# Designing a nanobody against a Fusarium chromo domain protein

The target is a chromo domain-containing protein from the Fusarium sambucinum species complex, or possibly one domain of it: MANRNHTAYFYEPGQGPRPYMPFAGSNDSDVEIISHCINRTDCTVEMWVTWCNGSQTMLCSEYDVQTVKPNKVYEYWRNLGGRFSTTGLSMYHVFDIIDECRSKYHVRWTGYDEDEATWESKVKIKRICPRAVLDWRYCKRETVSTLTNVV

The starting binder is a nanobody of 124 residues: QVQLVESGGSLVQPGGSLRLSCAASGRTINSYWMGWFRQAPGKEREFVAAIVPGSDYANYADSAKGRFTLSRDNTKNTVYLQMNSLKPDDTAVYYCAASELNYLPTYPEDYAYWGQGTQVTVSS

A model of the two together, with the target as the first chain:
Amino acid sequence: MANRNHTAYFYEPGQGPRPYMPFAGSNDSDVEIISHCINRTDCTVEMWVTWCNGSQTMLCSEYDVQTVKPNKVYEYWRNLGGRFSTTGLSMYHVFDIIDECRSKYHVRWTGYDEDEATWESKVKIKRICPRAVLDWRYCKRETVSTLTNVV
Amino acid sequence: QVQLVESGGSLVQPGGSLRLSCAASGRTINSYWMGWFRQAPGKEREFVAAIVPGSDYANYADSAKGRFTLSRDNTKNTVYLQMNSLKPDDTAVYYCAASELNYLPTYPEDYAYWGQGTQVTVSS
Repeated sequence: MANRNHTAYFYEPGQGPRPYMPFAGSNDSDVEIISHCINRTDCTVEMWVTWCNGSQTMLCSEYDVQTVKPNKVYEYWRNLGGRFSTTGLSMYHVFDIIDECRSKYHVRWTGYDEDEATWESKVKIKRICPRAVLDWRYCKRETVSTLTNVV
Repeated sequence: QVQLVESGGSLVQPGGSLRLSCAASGRTINSYWMGWFRQAPGKEREFVAAIVPGSDYANYADSAKGRFTLSRDNTKNTVYLQMNSLKPDDTAVYYCAASELNYLPTYPEDYAYWGQGTQVTVSS
């Protein structure tokens, strides 16, 4: 039985072994978001994405599409008149952390660009999205490592 | 759970047009890939077109691009395949099918539900 909850993978006959978005390597001009599905239970969005001159199509979470084609996500909502006005969703999901100060993280939200980012307490973000905190710590560690490495 | 019934197959002259219909019952088609396949005598069932769940966007096989248009009417729970500029090579039994995959299903085994088929014959 096909796993209908499965994130679409880079294609091979049958399901691939890991999540993959084949359109990540495509030029932005070859990638289009054509429609979306709203899950009102958890306030998330999935997007139907086409690429290869429209010959390829897959369903991806909004979060995943934003990781590889962020400007396409922002443009899609802009063209529809805004994410909130289109979806009615008022519960927001953390996309990533883009800065920090002593007690707060600067948080980008899924479906929204950096201009809409807000400063949130670190206690709150560590509770609701520990993944974003771990990714932020890794990103900072990687930046320091890159600056100190001599090849 | 989803029952599909095709109609509209006919004998038509080369260059003619024909519209196939696929009426669904049991469940709304809006959440499914709705696709058309065709099978000519002695050949395997081949992909023609499929429409993306929840949208008007459709994908076409190379042989259908520019000549065939797939559309959906959710109020009638029906999909239509408008076939223009028909050629003798388009002669086949056309099958409607439905799939819940989260990527474009172009193989017959990707589809869980099938109609009985409708014959299209293009000859002078």

The site lies mostly on the target's beta strands. Target W48 is contacted by the nanobody's W33 in CDR1 and by V52 and P53 in CDR2. Nearby, binder Y57 rests on target I34 and T50. CDR3 runs alongside target residues 57 to 59, making backbone hydrogen bonds and placing Y103 against target M58.

Residues are numbered sequentially along each chain, without an antibody numbering scheme. All structures here are models, and every verdict on whether binding goes up, goes down or holds comes from computation, not measurement. Each design carries substitutions in the nanobody and is compared with the reference, the best design so far, which at first is the starting sequence.

1. What happens when P53D and Y103R are made together? Predicted affinity falls sharply. In the reference, binder P53 sits against target W48 and binder Y103 against target M58, while the variant cannot be placed on the target with confidence. Putting charges against these largely nonpolar side chains is a plausible cause, but the loss cannot be assigned to either substitution.

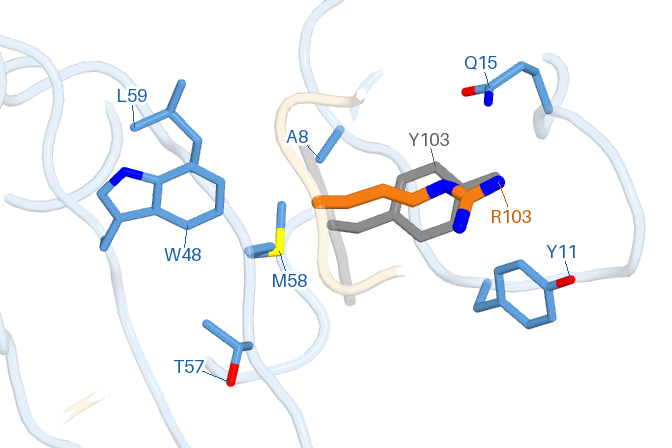
Y103R laid onto the earlier design's pose near target W48, T57, M58 and L59, with the old side chain in gray, the new one in orange and target residues in blue. Dashes in these pictures mark polar contacts in a single prediction; the text follows the consensus of the predictions, so the two can differ.

2. How does Y103N do on its own? Predicted affinity is far lower, and no reliable bound structure emerges. Tyrosine offers target M58 a broad aromatic face, a common partner for methionine. The small, polar asparagine probably cannot replace that surface, and this one CDR3 substitution is enough to unsettle the model.

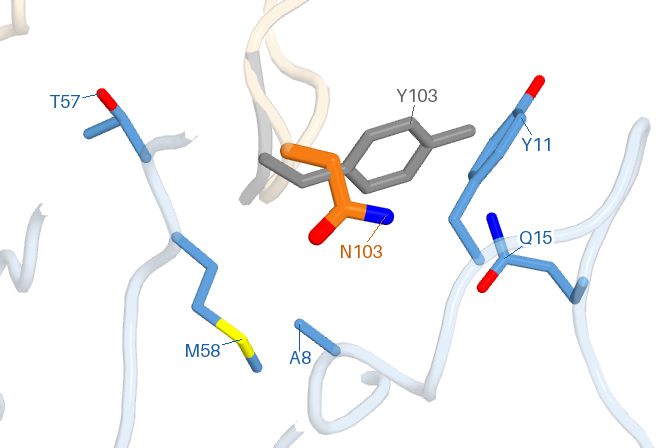
Y103N laid onto the earlier design's pose, with target Y11, T57 and M58.

3. What about N102R, one position earlier in CDR3? Predicted affinity rises. Binder N102 lies against target L59 and shares a backbone hydrogen bond with it. Arginine keeps both interactions and adds a salt bridge to target E46, while binder V52 picks up a contact with target T57. The likely benefit is a side chain long enough to reach an opposite charge without disturbing the backbone pairing. This design becomes the reference.

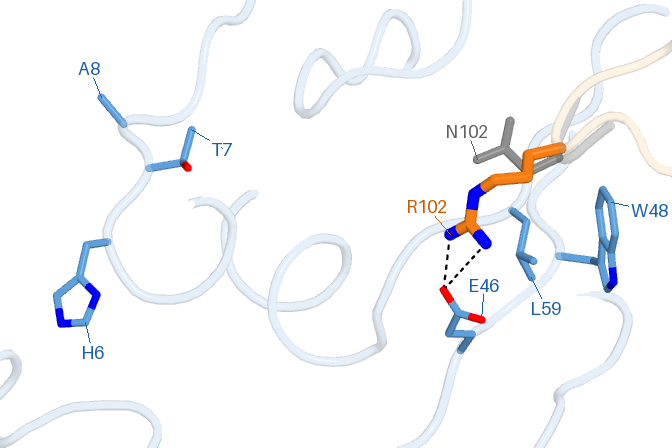
N102R with target E46, W48 and L59.

4. Does Y57H make a difference? Predicted affinity is about the same. Like the tyrosine, the histidine rests on target I34 and T50 and hydrogen bonds to the backbone of target G54, and it also packs against that glycine. A smaller polar ring seems able to do much the same job, and the reference keeps Y57.

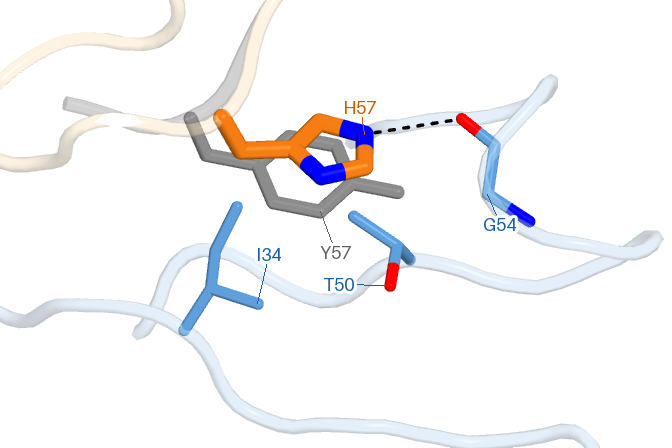
Y57H with target I34, T50 and G54.

5. What does N59D do? It lowers predicted affinity. In the current reference, binder N59 hydrogen bonds to the backbone of target G54. Aspartate loses that bond and makes one to target T57 instead. The two side chains are similar in shape, but aspartate is charged and lacks the amide's hydrogen bond donor, which may make it a poorer partner for this stretch of backbone. N59 stays.

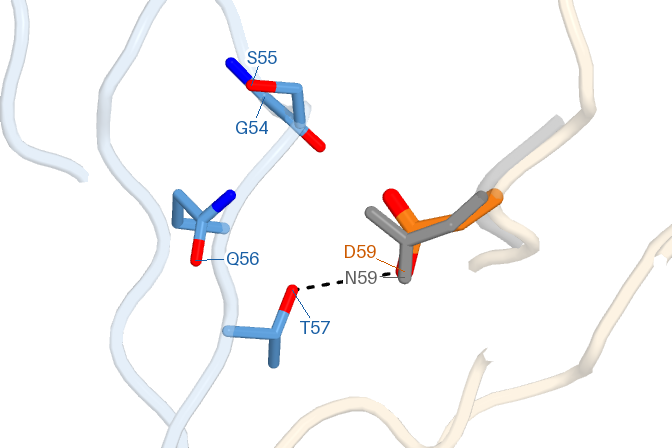
N59D with target G54, S55, Q56 and T57.

6. How does the nanobody respond to Y57D? Predicted affinity drops steeply, and the position of the bound nanobody becomes uncertain. The ring that covered target I34 and T50 and bonded to the backbone of target G54 gives way to a short acidic side chain. Aspartate probably offers too little surface for the isoleucine, and its charge would be costly to bury there.

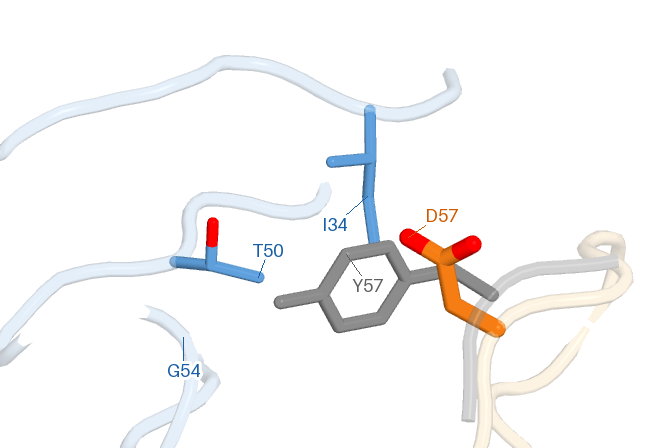
Y57D with target I34, T50 and G54.

7. What is the effect of P53G? Predicted affinity is much lower, with no dependable model of the complex. Proline sets its ring against target W48 and restricts the backbone of CDR2. Glycine removes the ring and frees the backbone, so lost packing, a looser loop or both could be responsible.

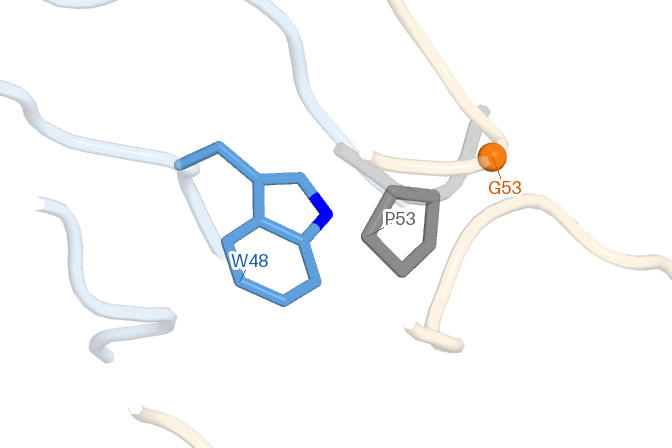
P53G with target W48.

8. Where does Y57K leave the design? Predicted affinity is essentially unchanged. Lysine still lies against target I34 and forms a salt bridge with target E32, but it gives up the tyrosine's contact with target T50 and its hydrogen bond to target G54. These changes appear to cancel. Unlike aspartate, lysine has a long carbon chain for the isoleucine and a charge that complements the neighboring glutamate. The reference still keeps Y57.

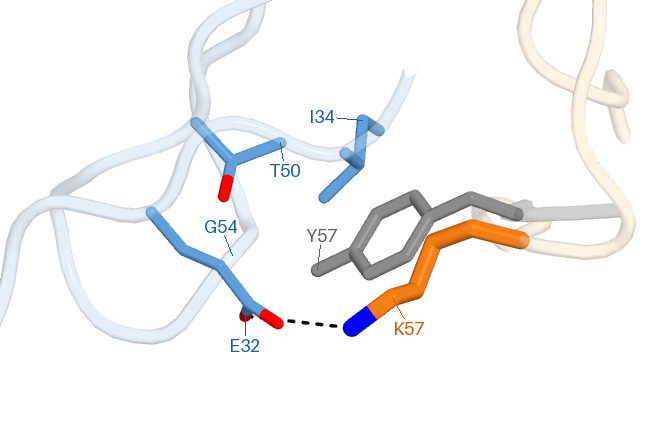
Y57K with target E32, I34, T50 and G54.

9. What comes of V52T? Predicted affinity is higher. Binder V52 touches target I34, W48 and T57, and threonine retains the contacts with I34 and W48. It has the same branched shape as valine, with a hydroxyl in place of a methyl group. No new hydrogen bond from that hydroxyl to the target appears, so the contacts do not explain the gain. T52 joins R102 in the new reference.

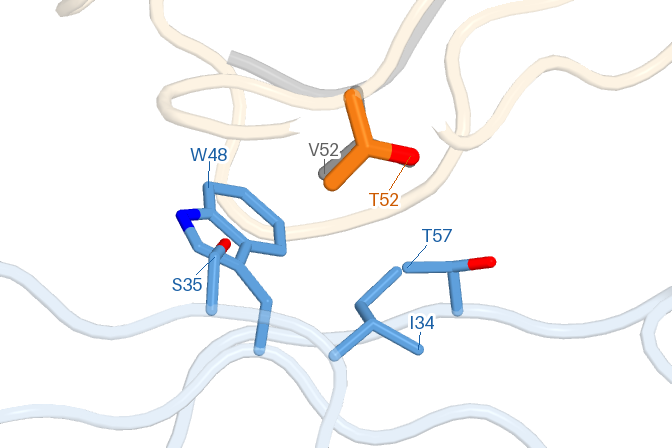
V52T with target I34, S35, W48 and T57.

10. How does P53Y fare? Predicted affinity falls a long way. In the reference, binder P53 lies on target W48 and its backbone hydrogen bonds to target S35. Tyrosine contacts target W48 and L59, but the backbone bond switches to W48, and binder T52 loses touch with target I34. The larger ring seems to shift CDR2 out of place. Together with the glycine result, this suggests that proline's compact, rigid shape matters here.

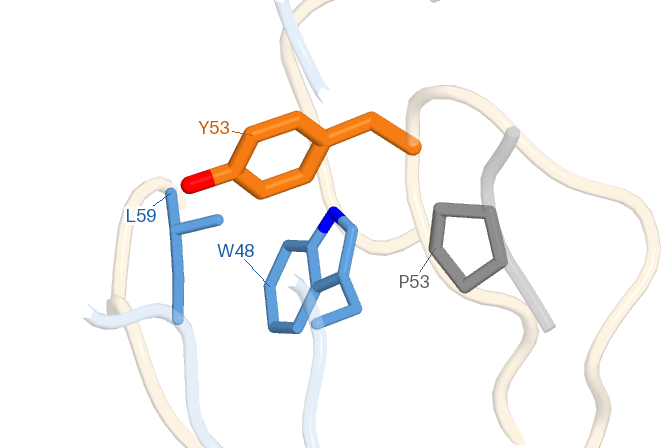
P53Y with target W48 and L59.

11. What happens with N59Q? Predicted affinity goes down. Glutamine preserves the hydrogen bond to the backbone of target G54 and adds bonds to the backbone of target S55 and to target T57. On contacts alone, one would not anticipate a loss. The longer, more flexible side chain may be costly to hold in place, and an amide is evidently not sufficient in this model. N59 is retained.

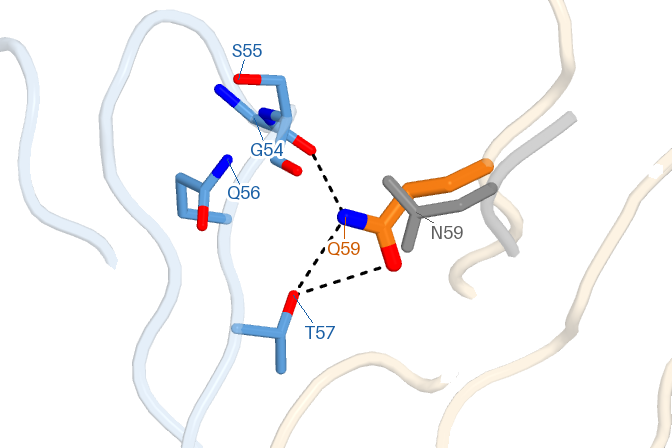
N59Q with target G54, S55, Q56 and T57.

12. What do T52S and L104E do as a pair? Predicted affinity is far lower, and the complex can no longer be modelled with confidence. Serine lacks the methyl group of binder T52, which lies against target I34 and W48. Glutamate brings a charge to position 104, whose backbone hydrogen bonds to that of target T57. Either could disturb the fit, and neither is tried alone.

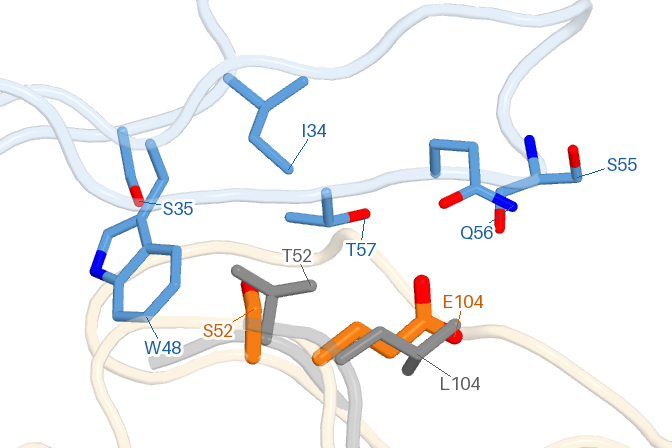
L104E and T52S laid onto the earlier design's pose, with target I34, S35, W48 and T57.

13. How does S55R in CDR2 turn out? Predicted affinity declines steeply, leaving no trustworthy binding arrangement. Binder S55 only grazes target I34 and S35, so lost contacts hardly account for the result. Arginine may be too bulky for the space, or it may alter the turn of the loop. A residue that makes little contact is not necessarily free to change.

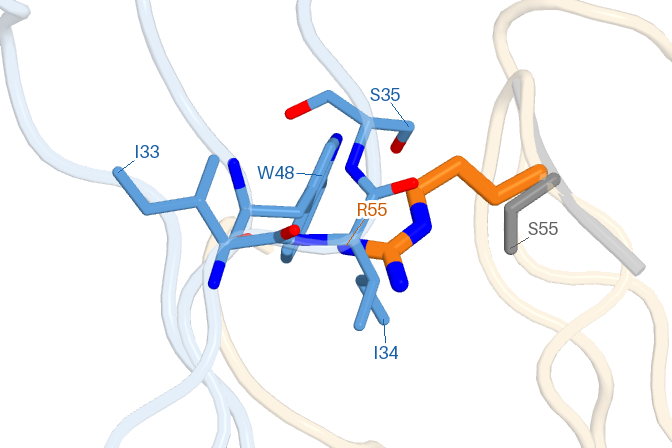
S55R laid onto the earlier design's pose, with target I33, I34, S35 and W48.

14. What follows from combining G54Y and Y57F? Predicted affinity rises. Binder G54 scarcely reaches target S35, whereas a tyrosine there packs against target C37. At binder position 57, phenylalanine keeps the ring contacts with target I34, T50 and G54, though without a hydroxyl it loses the hydrogen bond to the glycine's backbone. Broader aromatic coverage of the strands may explain the gain, but the credit belongs to the pair. Both substitutions enter the reference.

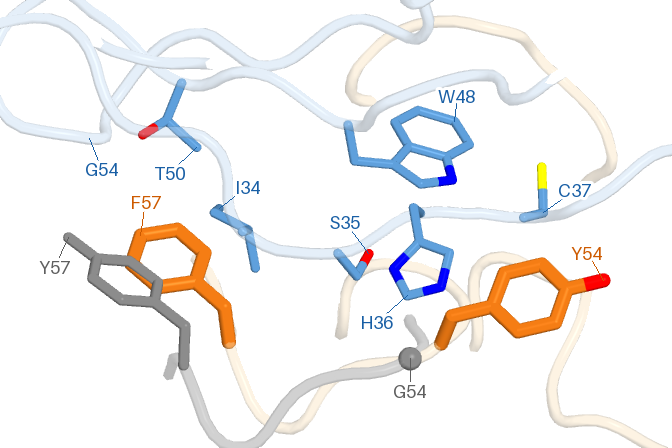
Y57F and G54Y with target I34, S35, C37, T50 and G54.

15. What about P53R with L101R? Predicted affinity is much lower, and the model finds no convincing placement for the nanobody. Binder P53 supplies packing on target W48 and a backbone bond to target S35, while binder L101 only brushes W48. The variant puts two long, positive side chains near the same tryptophan. The result agrees with the earlier losses on replacing the proline, although L101R may contribute too.

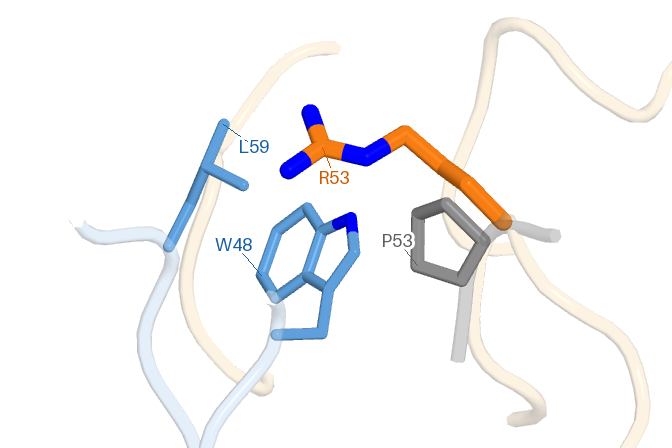
P53R laid onto the earlier design's pose, with target W48 and L59.

16. What does F57T change? Predicted affinity falls. Binder F57 spans target I34, T50 and G54, but threonine reaches only I34. Lysine also lost the T50 contact, yet it had a salt bridge to offer in exchange. Threonine has no such compensation, which suggests that this position needs a side chain with some reach. F57 stays.

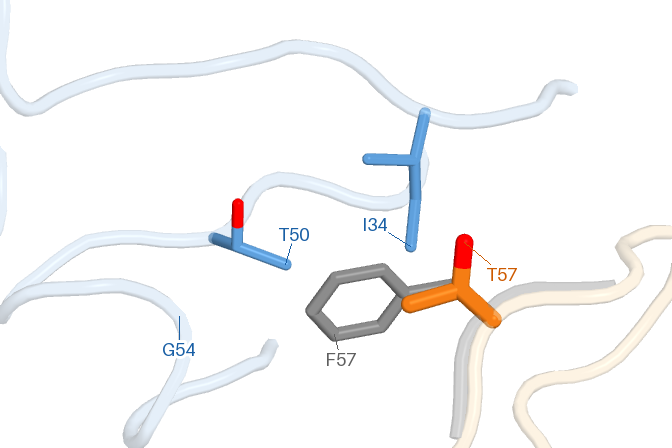
F57T with target I34, T50 and G54.

17. How do Y54G and Y103S perform together? Predicted affinity drops by a large margin. Returning binder position 54 to glycine removes the packing on target C37 and leaves only a glancing contact with target S35. Serine at 103 still touches target M58, but has much less surface than tyrosine. The Y103N result makes this second change a reasonable suspect, though the two effects are not separated. The reference stands.

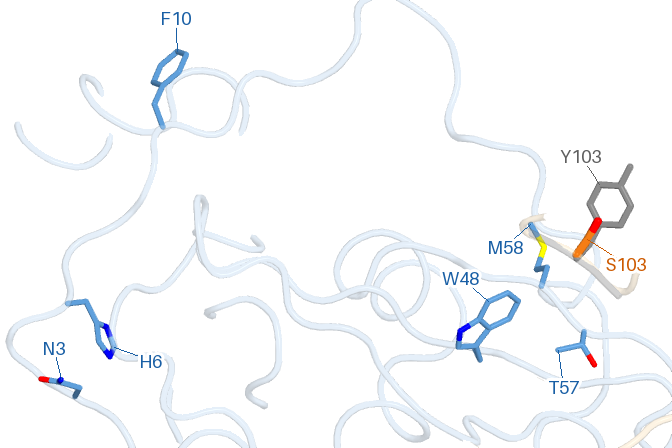
Y103S with target W48, T57 and M58.

The best design overall is design 14, which carries V52T, G54Y, Y57F and N102R. Its predicted affinity is far higher than that of the starting nanobody, and its interface is modelled with confidence. In that model, binder R102 also contacts target Y9, and binder Y107 lies against target R4.

The final sequence is: QVQLVESGGSLVQPGGSLRLSCAASGRTINSYWMGWFRQAPGKEREFVAAITPYSDFANYADSAKGRFTLSRDNTKNTVYLQMNSLKPDDTAVYYCAASELRYLPTYPEDYAYWGQGTQVTVSS

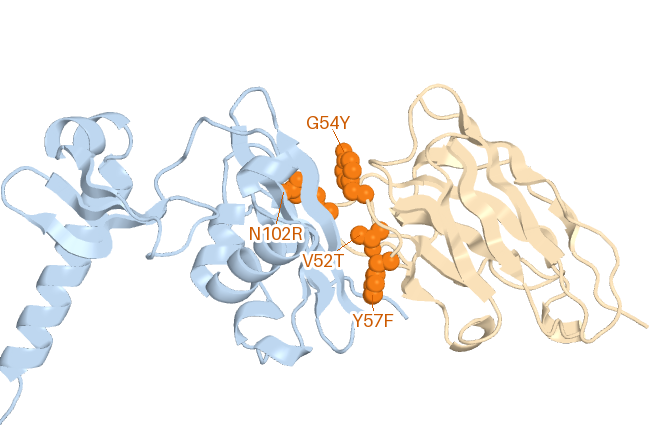
The whole final complex, with the target in pale blue, the binder in pale orange and the side chains that differ from the start as orange spheres.

For this target, the predictions favor a binder that covers the exposed side chains of the strands while pairing with their backbone. Target W48 is met by binder W33, T52 and P53. Threonine is preferred over valine at 52, and proline over every replacement tried at 53. Binder position 57 suits a ring across target I34 and T50, with lysine an even trade for tyrosine. F57 does best, in combination with Y54 against target C37. Asparagine is the preferred residue at binder position 59, beside the backbone of target G54.

In CDR3, the predictions favor keeping the backbone bonds from binder positions 102 and 104 to target L59 and T57, with arginine at 102 reaching target E46 and tyrosine at 103 covering target M58. They argue against replacing P53, putting short polar side chains at 57 or 103, using aspartate or glutamine at 59, and placing arginine at 55. An added charge is tolerated or favored where it finds an opposite charge on the target, and extra hydrogen bonds alone do not ensure higher predicted affinity.